Our target is 4-oxalocrotonate tautomerase: MPLVTITLPDHRPILWRKKVADIVNAAVIETLDFPDDDRYQIIQALPVEQMELQKRHCDAVILQLTMRAGRSAEAKQAFYRRVVDDLAHQADIKPANVMIVITENSDADWSFSHGEAQFLTTQLAC

Our starting binder is a nanobody: QVQLQESGGGLVQPGGSLRLSCAASGFTISLYRMNWVRQAPGEGREWVSSIRGYSGKTYYADSVKGRFTIARDNVKNTLYLLMDSLKSDDTAVYYCARGIITGGDLNDPRLSWGQGTQVTVSS

Modelled complex:
Amino acid sequence: MPLVTITLPDHRPILWRKKVADIVNAAVIETLDFPDDDRYQIIQALPVEQMELQKRHCDAVILQLTMRAGRSAEAKQAFYRRVVDDLAHQADIKPANVMIVITENSDADWSFSHGEAQFLTTQLAC
Amino acid sequence: QVQLQESGGGLVQPGGSLRLSCAASGFTISLYRMNWVRQAPGEGREWVSSIRGYSGKTYYADSVKGRFTIARDNVKNTLYLLMDSLKSDDTAVYYCARGIITGGDLNDPRLSWGQGTQVTVSS
Repeated sequence: MPLVTITLPDHRPILWRKKVADIVNAAVIETLDFPDDDRYQIIQALPVEQMELQKRHCDAVILQLTMRAGRSAEAKQAFYRRVVDDLAHQADIKPANVMIVITENSDADWSFSHGEAQFLTTQLAC
Repeated sequence: QVQLQESGGGLVQPGGSLRLSCAASGFTISLYRMNWVRQAPGEGREWVSSIRGYSGKTYYADSVKGRFTIARDNVKNTLYLLMDSLKSDDTAVYYCARGIITGGDLNDPRLSWGQGTQVTVSS
């Protein structure tokens, strides 16, 4: 399960934000091989003045994805290319304005609910 | 612009084989979910098969498992459906589609569709 934070400019319409979220989720599923129903996205709409992103002055889209380790560098590169291409063609976002950071962690680093580490119930068979 | 062009349909006897092709342009086929969907005369559309972007993991409807094979050629940017052991109820227009089909929702406007190719299985 990936957790995705999408930071984008607040001057764009809500329907545009929804389109961006749809593009990102489809790319997550396809290139990083997640289940089709995995959709865990937080949308943060900010004024461009609150995004100090050297060389990205007005229409930046920043993706922060957290997931467990195990995907290849090639899968991550496919994800970057898919997202950037779709955002350019469908959402009118210049490729230079898209920044993506993936943070990887392990089974112990997730608690989905109830204060439990749900991934640990199957991993510790040693 | 996304374009999908199907070909390879035709008339075939029961037990016969066909290979359908879908030439893709405007995108890199290996990065996207690709699907075959069919529509029999007077019926709704039926999902047939999918191939996942990047990994190439494949999925099939129970009605075609073991008989149909979805494949792609990333160099030619082309999707294929290899159909073996054809039955009369495989008669349909076959469509190539790009996108994720969640919960069987074939009306999702995010799907891109080809024009279709007719497959007729007749004794």

The site is largely helical and rich in acidic side chains. The target offers Glu30 on a helix, Asp33 and Asp36 in the loop that follows, and Ala78, Arg82 and Asp86 along another helix. Numbering is sequential along each chain, without an antibody scheme. Every structure and every change in binding here is computed by a model, and none is measured.

We begin by swapping binder arginine 52 to histidine. In CDR2, the second binding loop, this arginine forms salt bridges with target Asp33 and Asp36 and hydrogen bonds to the backbone of Ile29 and Phe34. Versus the starting design, the variant is probably a far weaker binder. The model cannot place it reliably. Histidine, shorter and mostly neutral, presumably lacks the reach and charge for this acidic loop.

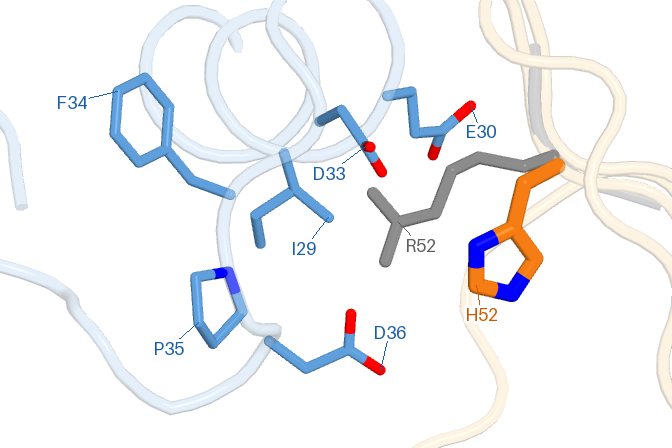
Binder arginine 52 (gray) to histidine (orange), with target Ile29, Asp33, Phe34 and Asp36 in blue. Here and below, any dashes link polar atoms that lie close in one sampled model; the text follows the consensus of the predictions, so the two can differ.

Next comes binder arginine 33 to proline, in CDR1. The arginine pairs with target Glu30 and Asp36, and its backbone hydrogen bonds to Glu30. This variant's engagement with the target likely fades sharply, and no dependable complex emerges. Proline has neither a positive charge nor a backbone amide hydrogen, and either loss could matter.

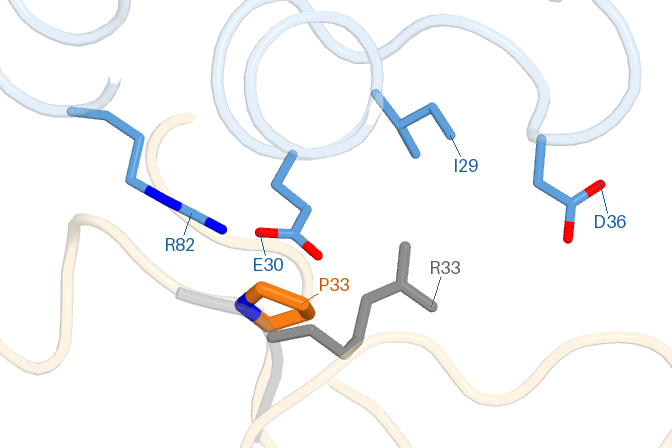
Binder arginine 33 to proline, with target Glu30 and Asp36.

Now take two binder swaps together, arginine 52 to histidine and tyrosine 54 to glutamate. The arginine holds the target's acidic loop, while the tyrosine rests against target Thr31 and Ala78. Compared with the start, the pair is predicted to reduce affinity greatly. Its placement is uncertain, and since the histidine alone already costs so much, we cannot judge the glutamate.

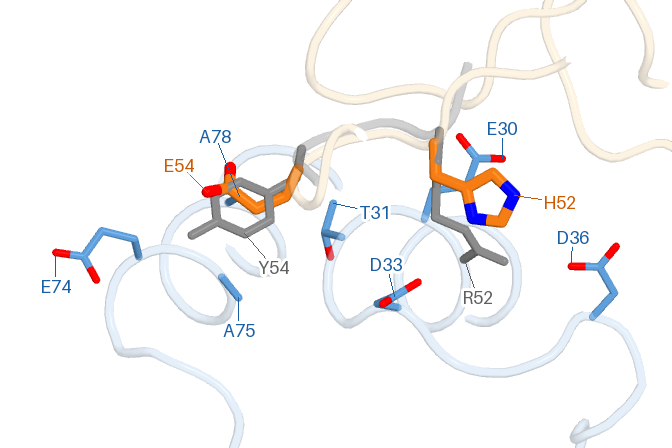
Binder arginine 52 to histidine and tyrosine 54 to glutamate, with target Thr31, Asp33, Asp36 and Ala78.

Another pair takes binder arginine 52 to lysine and lysine 57 to arginine. Both original residues form salt bridges with target Asp33. The modeled complex suggests that this pair tightens binding relative to the start, so we carry both swaps forward. Each new side chain still pairs with Asp33. Binder Lys52 also lies against target Ile29 and Glu30 and keeps the bond to Phe34's backbone, though the bridge to Asp36 goes. Perhaps the charges fit better around Asp33, but neither swap can take the credit alone.

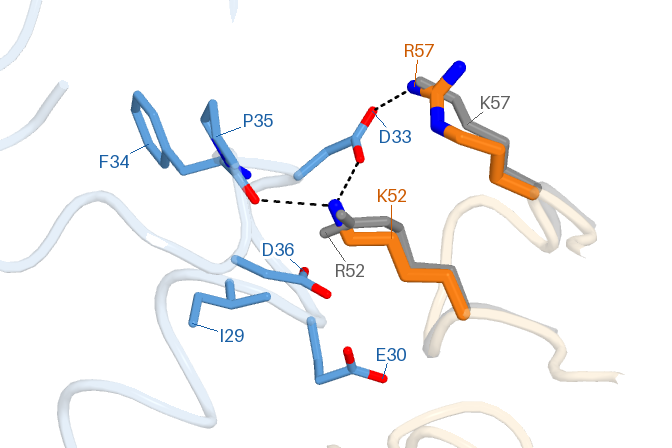
Binder arginine 52 to lysine and lysine 57 to arginine, with target Ile29, Glu30, Asp33 and Phe34.

On that design, we swap binder glycine 53 to asparagine. The glycine's backbone hydrogen bonds to target Glu30. Versus the best design so far, this variant is probably much the weaker binder. We get no trustworthy view of its contacts, but a side chain here may crowd the target or strain the binder's loop.

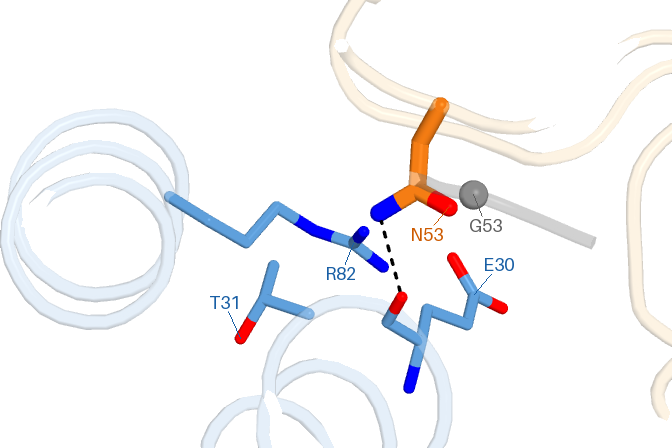
Binder glycine 53 to asparagine, with target Glu30, Thr31 and Arg82.

Consider binder serine 55 to alanine, where the serine only grazes target Asp33. The variant's engagement with the target likely remains steady. The alanine settles against Asp33, while binder Ile100, in CDR3, loses touch with target Ile29. The hydroxyl seems to contribute little, but with nothing gained, the serine stays.

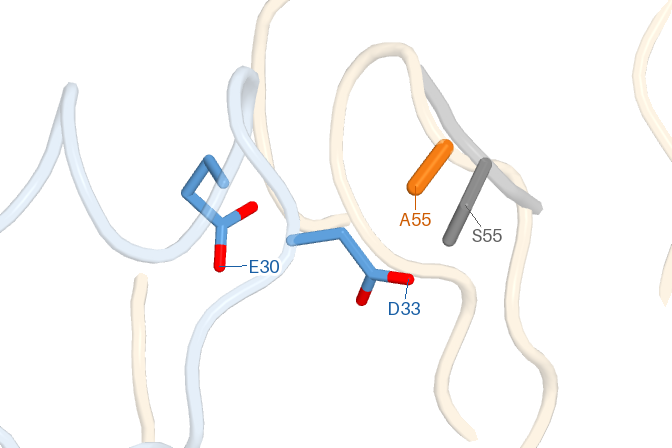
Binder serine 55 to alanine, with target Glu30 and Asp33.

Next door, we swap binder tyrosine 54 to phenylalanine. In the best design so far, the tyrosine lies across target Thr31, Glu74, Ala75 and Ala78. Compared with that design, the swap is predicted to enhance affinity, and we keep it. The ring leaves Thr31 but stays against the others. A patch built around alanines plausibly suits a side chain with no hydroxyl to pull out of water.

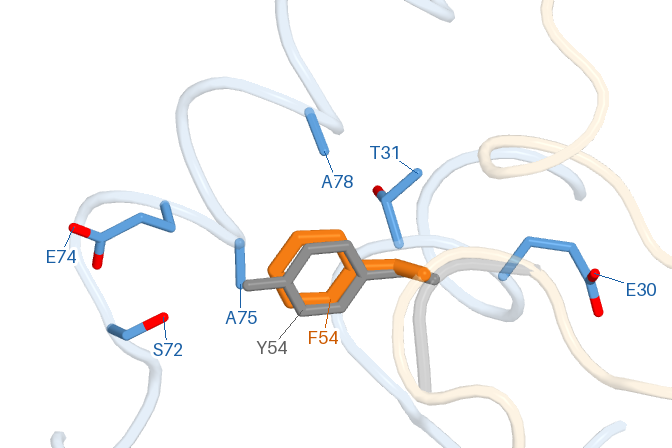
Binder tyrosine 54 to phenylalanine, with target Thr31, Glu74, Ala75 and Ala78.

What about binder lysine 52 to tyrosine? The lysine touches target Ile29 and Glu30, pairs with Asp33 and bonds to the backbone of Phe34. The model suggests that this swap greatly loosens binding versus the best design so far. It finds no convincing arrangement, perhaps because a bulky, neutral ring cannot replace a flexible chain with a positive tip.

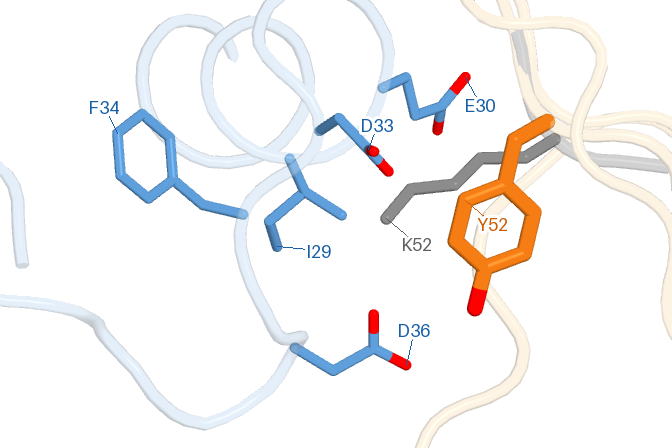
Binder lysine 52 to tyrosine, with target Ile29, Glu30, Asp33 and Phe34.

Now we swap binder phenylalanine 54 to leucine, replacing the ring that rests on target Glu74, Ala75 and Ala78. Versus the best design so far, the leucine variant is probably the stronger binder, and we carry it forward. Leucine nestles against target Thr31, Ala75 and Ala78, and its backbone hydrogen bonds to that of Glu30. Meanwhile, binder Leu31 slips off target Ala78, and binder Lys52 off target Glu30. The smaller hydrophobic side chain may let this part of the loop sit closer.

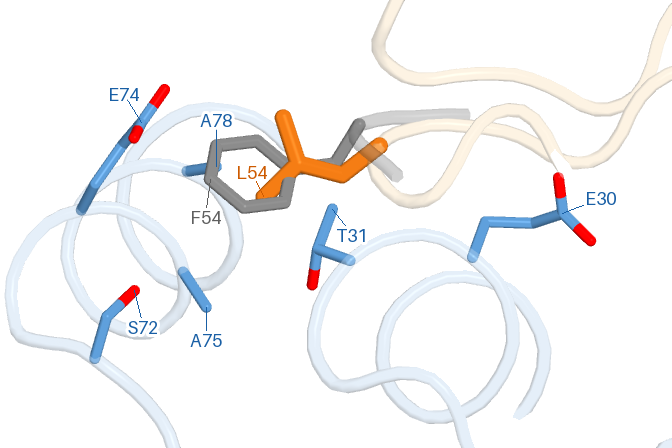
Binder phenylalanine 54 to leucine, with target Glu30, Thr31, Ala75 and Ala78.

Back in CDR1, we swap binder tyrosine 32 to phenylalanine. The tyrosine leans on target Arg82 and Asp86 and hydrogen bonds to the aspartate. This variant's engagement with the target likely falls steeply. The ring still meets Arg82, but contact with Asp86 disappears. Only the hydroxyl has been removed, which points to its hydrogen bond as the important part.

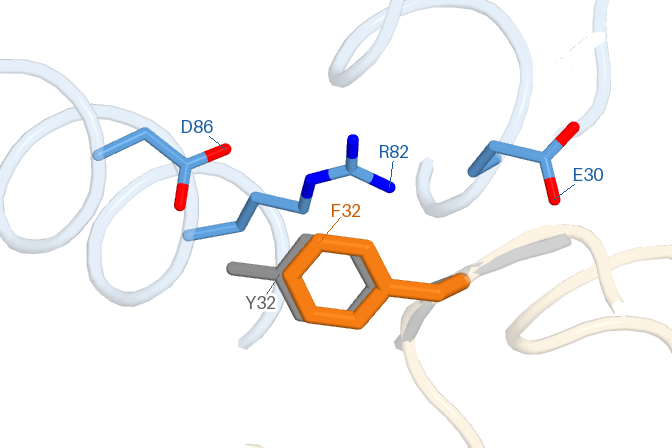
Binder tyrosine 32 to phenylalanine, with target Arg82 and Asp86.

We also try binder tyrosine 32 to tryptophan, starting from the same contacts with target Arg82 and Asp86. Compared with the best design so far, this swap is predicted to reduce affinity substantially. Tryptophan touches both residues, yet makes no hydrogen bond to Asp86. Covering the same surface apparently cannot make up for that bond.

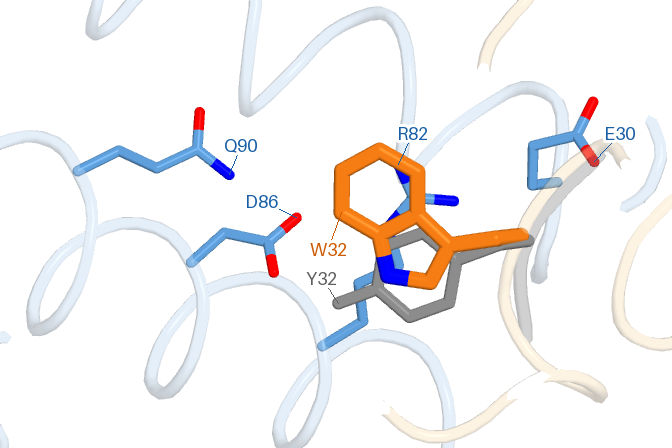
Binder tyrosine 32 to tryptophan, with target Arg82, Asp86 and Gln90.

One position earlier, we swap binder leucine 31 to aspartate. The leucine sits against target Arg82 and hydrogen bonds to it through its own backbone. The modeled complex suggests much looser binding than in the best design so far. Yet the aspartate keeps those interactions, touches target Ala78 and gains a salt bridge to Arg81, while binder Ile100 loses target Ile29. These contacts do not readily explain so large a drop, though partly burying a charge may be costly.

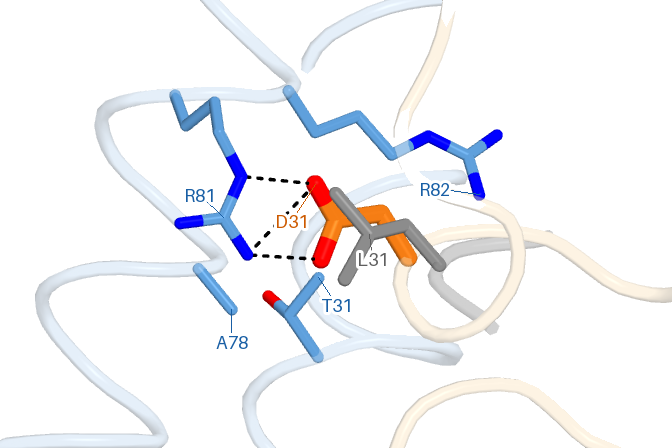
Binder leucine 31 to aspartate, with target Ala78, Arg81 and Arg82.

The next variant combines binder tyrosine 32 to proline with serine 55 to aspartate. The tyrosine contacts target Arg82 and Asp86, and the serine just brushes target Glu30 and Asp33. Engagement with the target likely fades dramatically, and the binder's position is unresolved. Proline cannot supply the tyrosine's hydrogen bond, and aspartate may repel the nearby acids, but we cannot separate these effects.

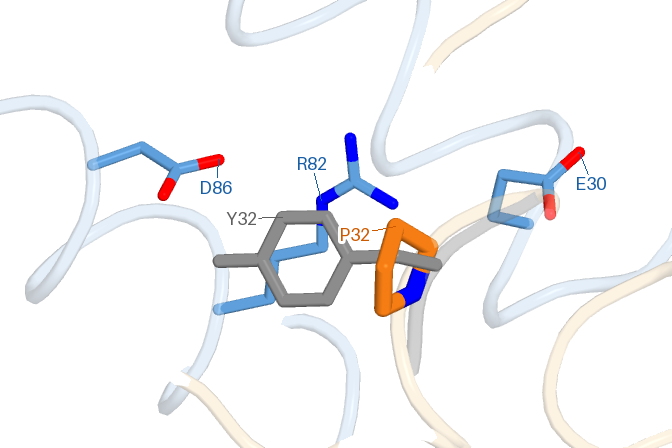
Binder tyrosine 32 to proline, overlaid on the earlier design's pose, with target Glu30, Arg82 and Asp86.

At the same binder positions, we swap tyrosine 32 to aspartate and serine 55 to tyrosine. Again, the original tyrosine bonds to target Asp86 and the serine skims target Glu30 and Asp33. Compared with the best design so far, the pair is predicted to reduce affinity severely. No reliable contacts emerge. Repulsion from Asp86 could be responsible, as could the added bulk in CDR2.

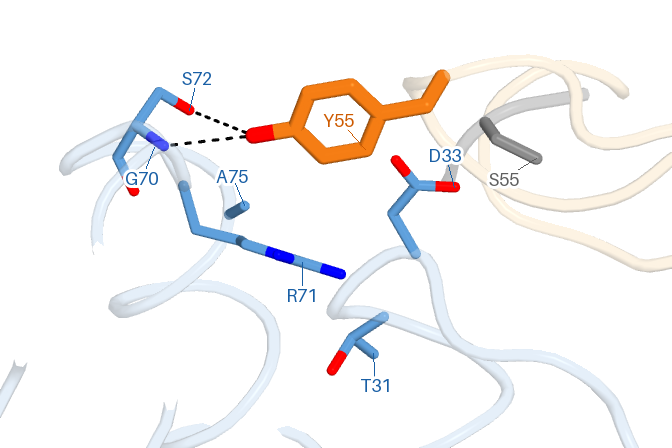
Binder serine 55 to tyrosine, with target Thr31, Asp33, Arg71 and Ala75.

Now take binder glycine 53 to histidine, at the backbone contact with target Glu30. The model suggests that this swap loosens binding drastically versus the best design so far. It cannot settle on a complex. As with asparagine, the likely trouble is too little room, or a loop shape that favors glycine.

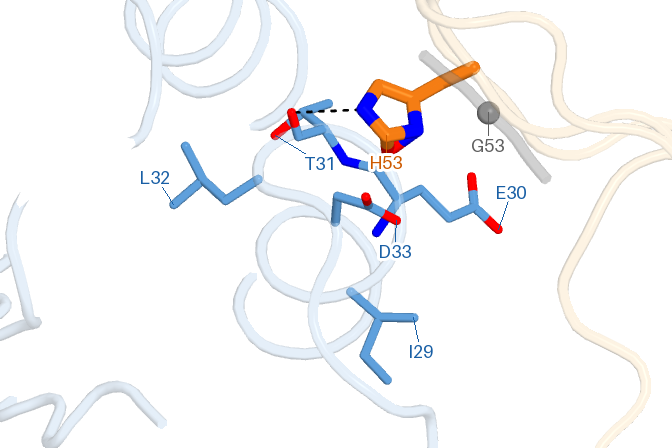
Binder glycine 53 to histidine, with target Ile29, Glu30 and Thr31.

Beside it, we swap binder lysine 52 to valine. The lysine lies along target Ile29, pairs with Asp33 and bonds to the backbone of Phe34. Versus the best design so far, the valine variant is probably a far weaker binder. Its placement is unclear, but a short, uncharged side chain presumably cannot engage the acidic loop.

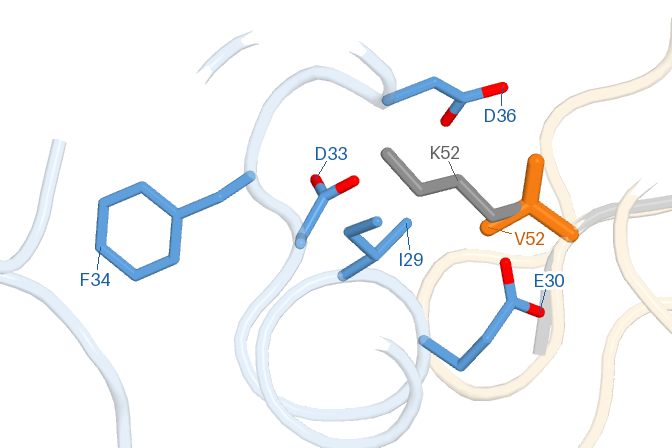
Binder lysine 52 to valine, overlaid on the earlier design's pose, with target Ile29, Asp33 and Phe34.

The best design overall therefore carries arginine 52 to lysine, tyrosine 54 to leucine and lysine 57 to arginine. It is predicted to bind far better than the start, and its interface is modeled with confidence.

Here is its sequence: QVQLQESGGGLVQPGGSLRLSCAASGFTISLYRMNWVRQAPGEGREWVSSIKGLSGRTYYADSVKGRFTIARDNVKNTLYLLMDSLKSDDTAVYYCARGIITGGDLNDPRLSWGQGTQVTVSS

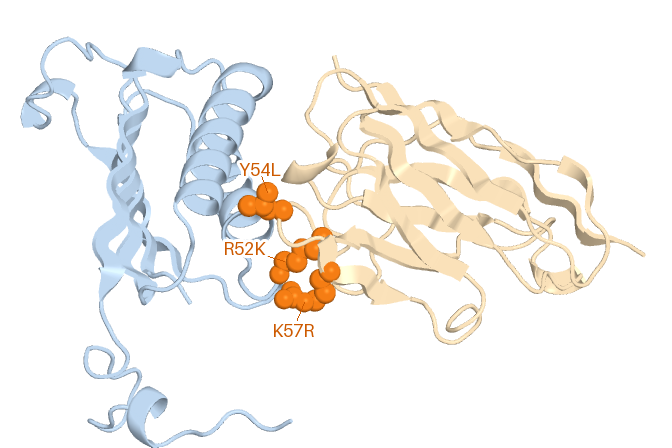
The whole final complex, with the target pale blue, the binder pale orange, and the side chains of binder Lys52, Leu54 and Arg57 as orange spheres.

So what does this target want? The predictions favor long, positive side chains facing its acidic patch: binder Arg33 against target Glu30 and Asp36, and binder Lys52 and Arg57, favored as a pair, around target Asp33. They favor glycine at binder position 53, with its backbone bonded to target Glu30. At binder position 54 they prefer a modest hydrophobic side chain, leucine over phenylalanine over tyrosine, against target Thr31, Ala75 and Ala78. At binder position 32 they prefer tyrosine, whose hydroxyl has a partner in target Asp86.

Around that core, binder Leu31 rests on target Arg82, and binder position 55 accepts serine or alanine. Binder Ile100 covers target Ala26, Ile29 and Glu30, and binder Arg110 pairs with target Asp22, though no variant tests either.

In the binder, the predictions argue against aspartate at 31, losing the hydroxyl at 32, proline at 33, a neutral residue at 52 and added bulk at 53. They favor keeping polar groups where the target offers them a partner, and a nonpolar side chain over its alanine patch.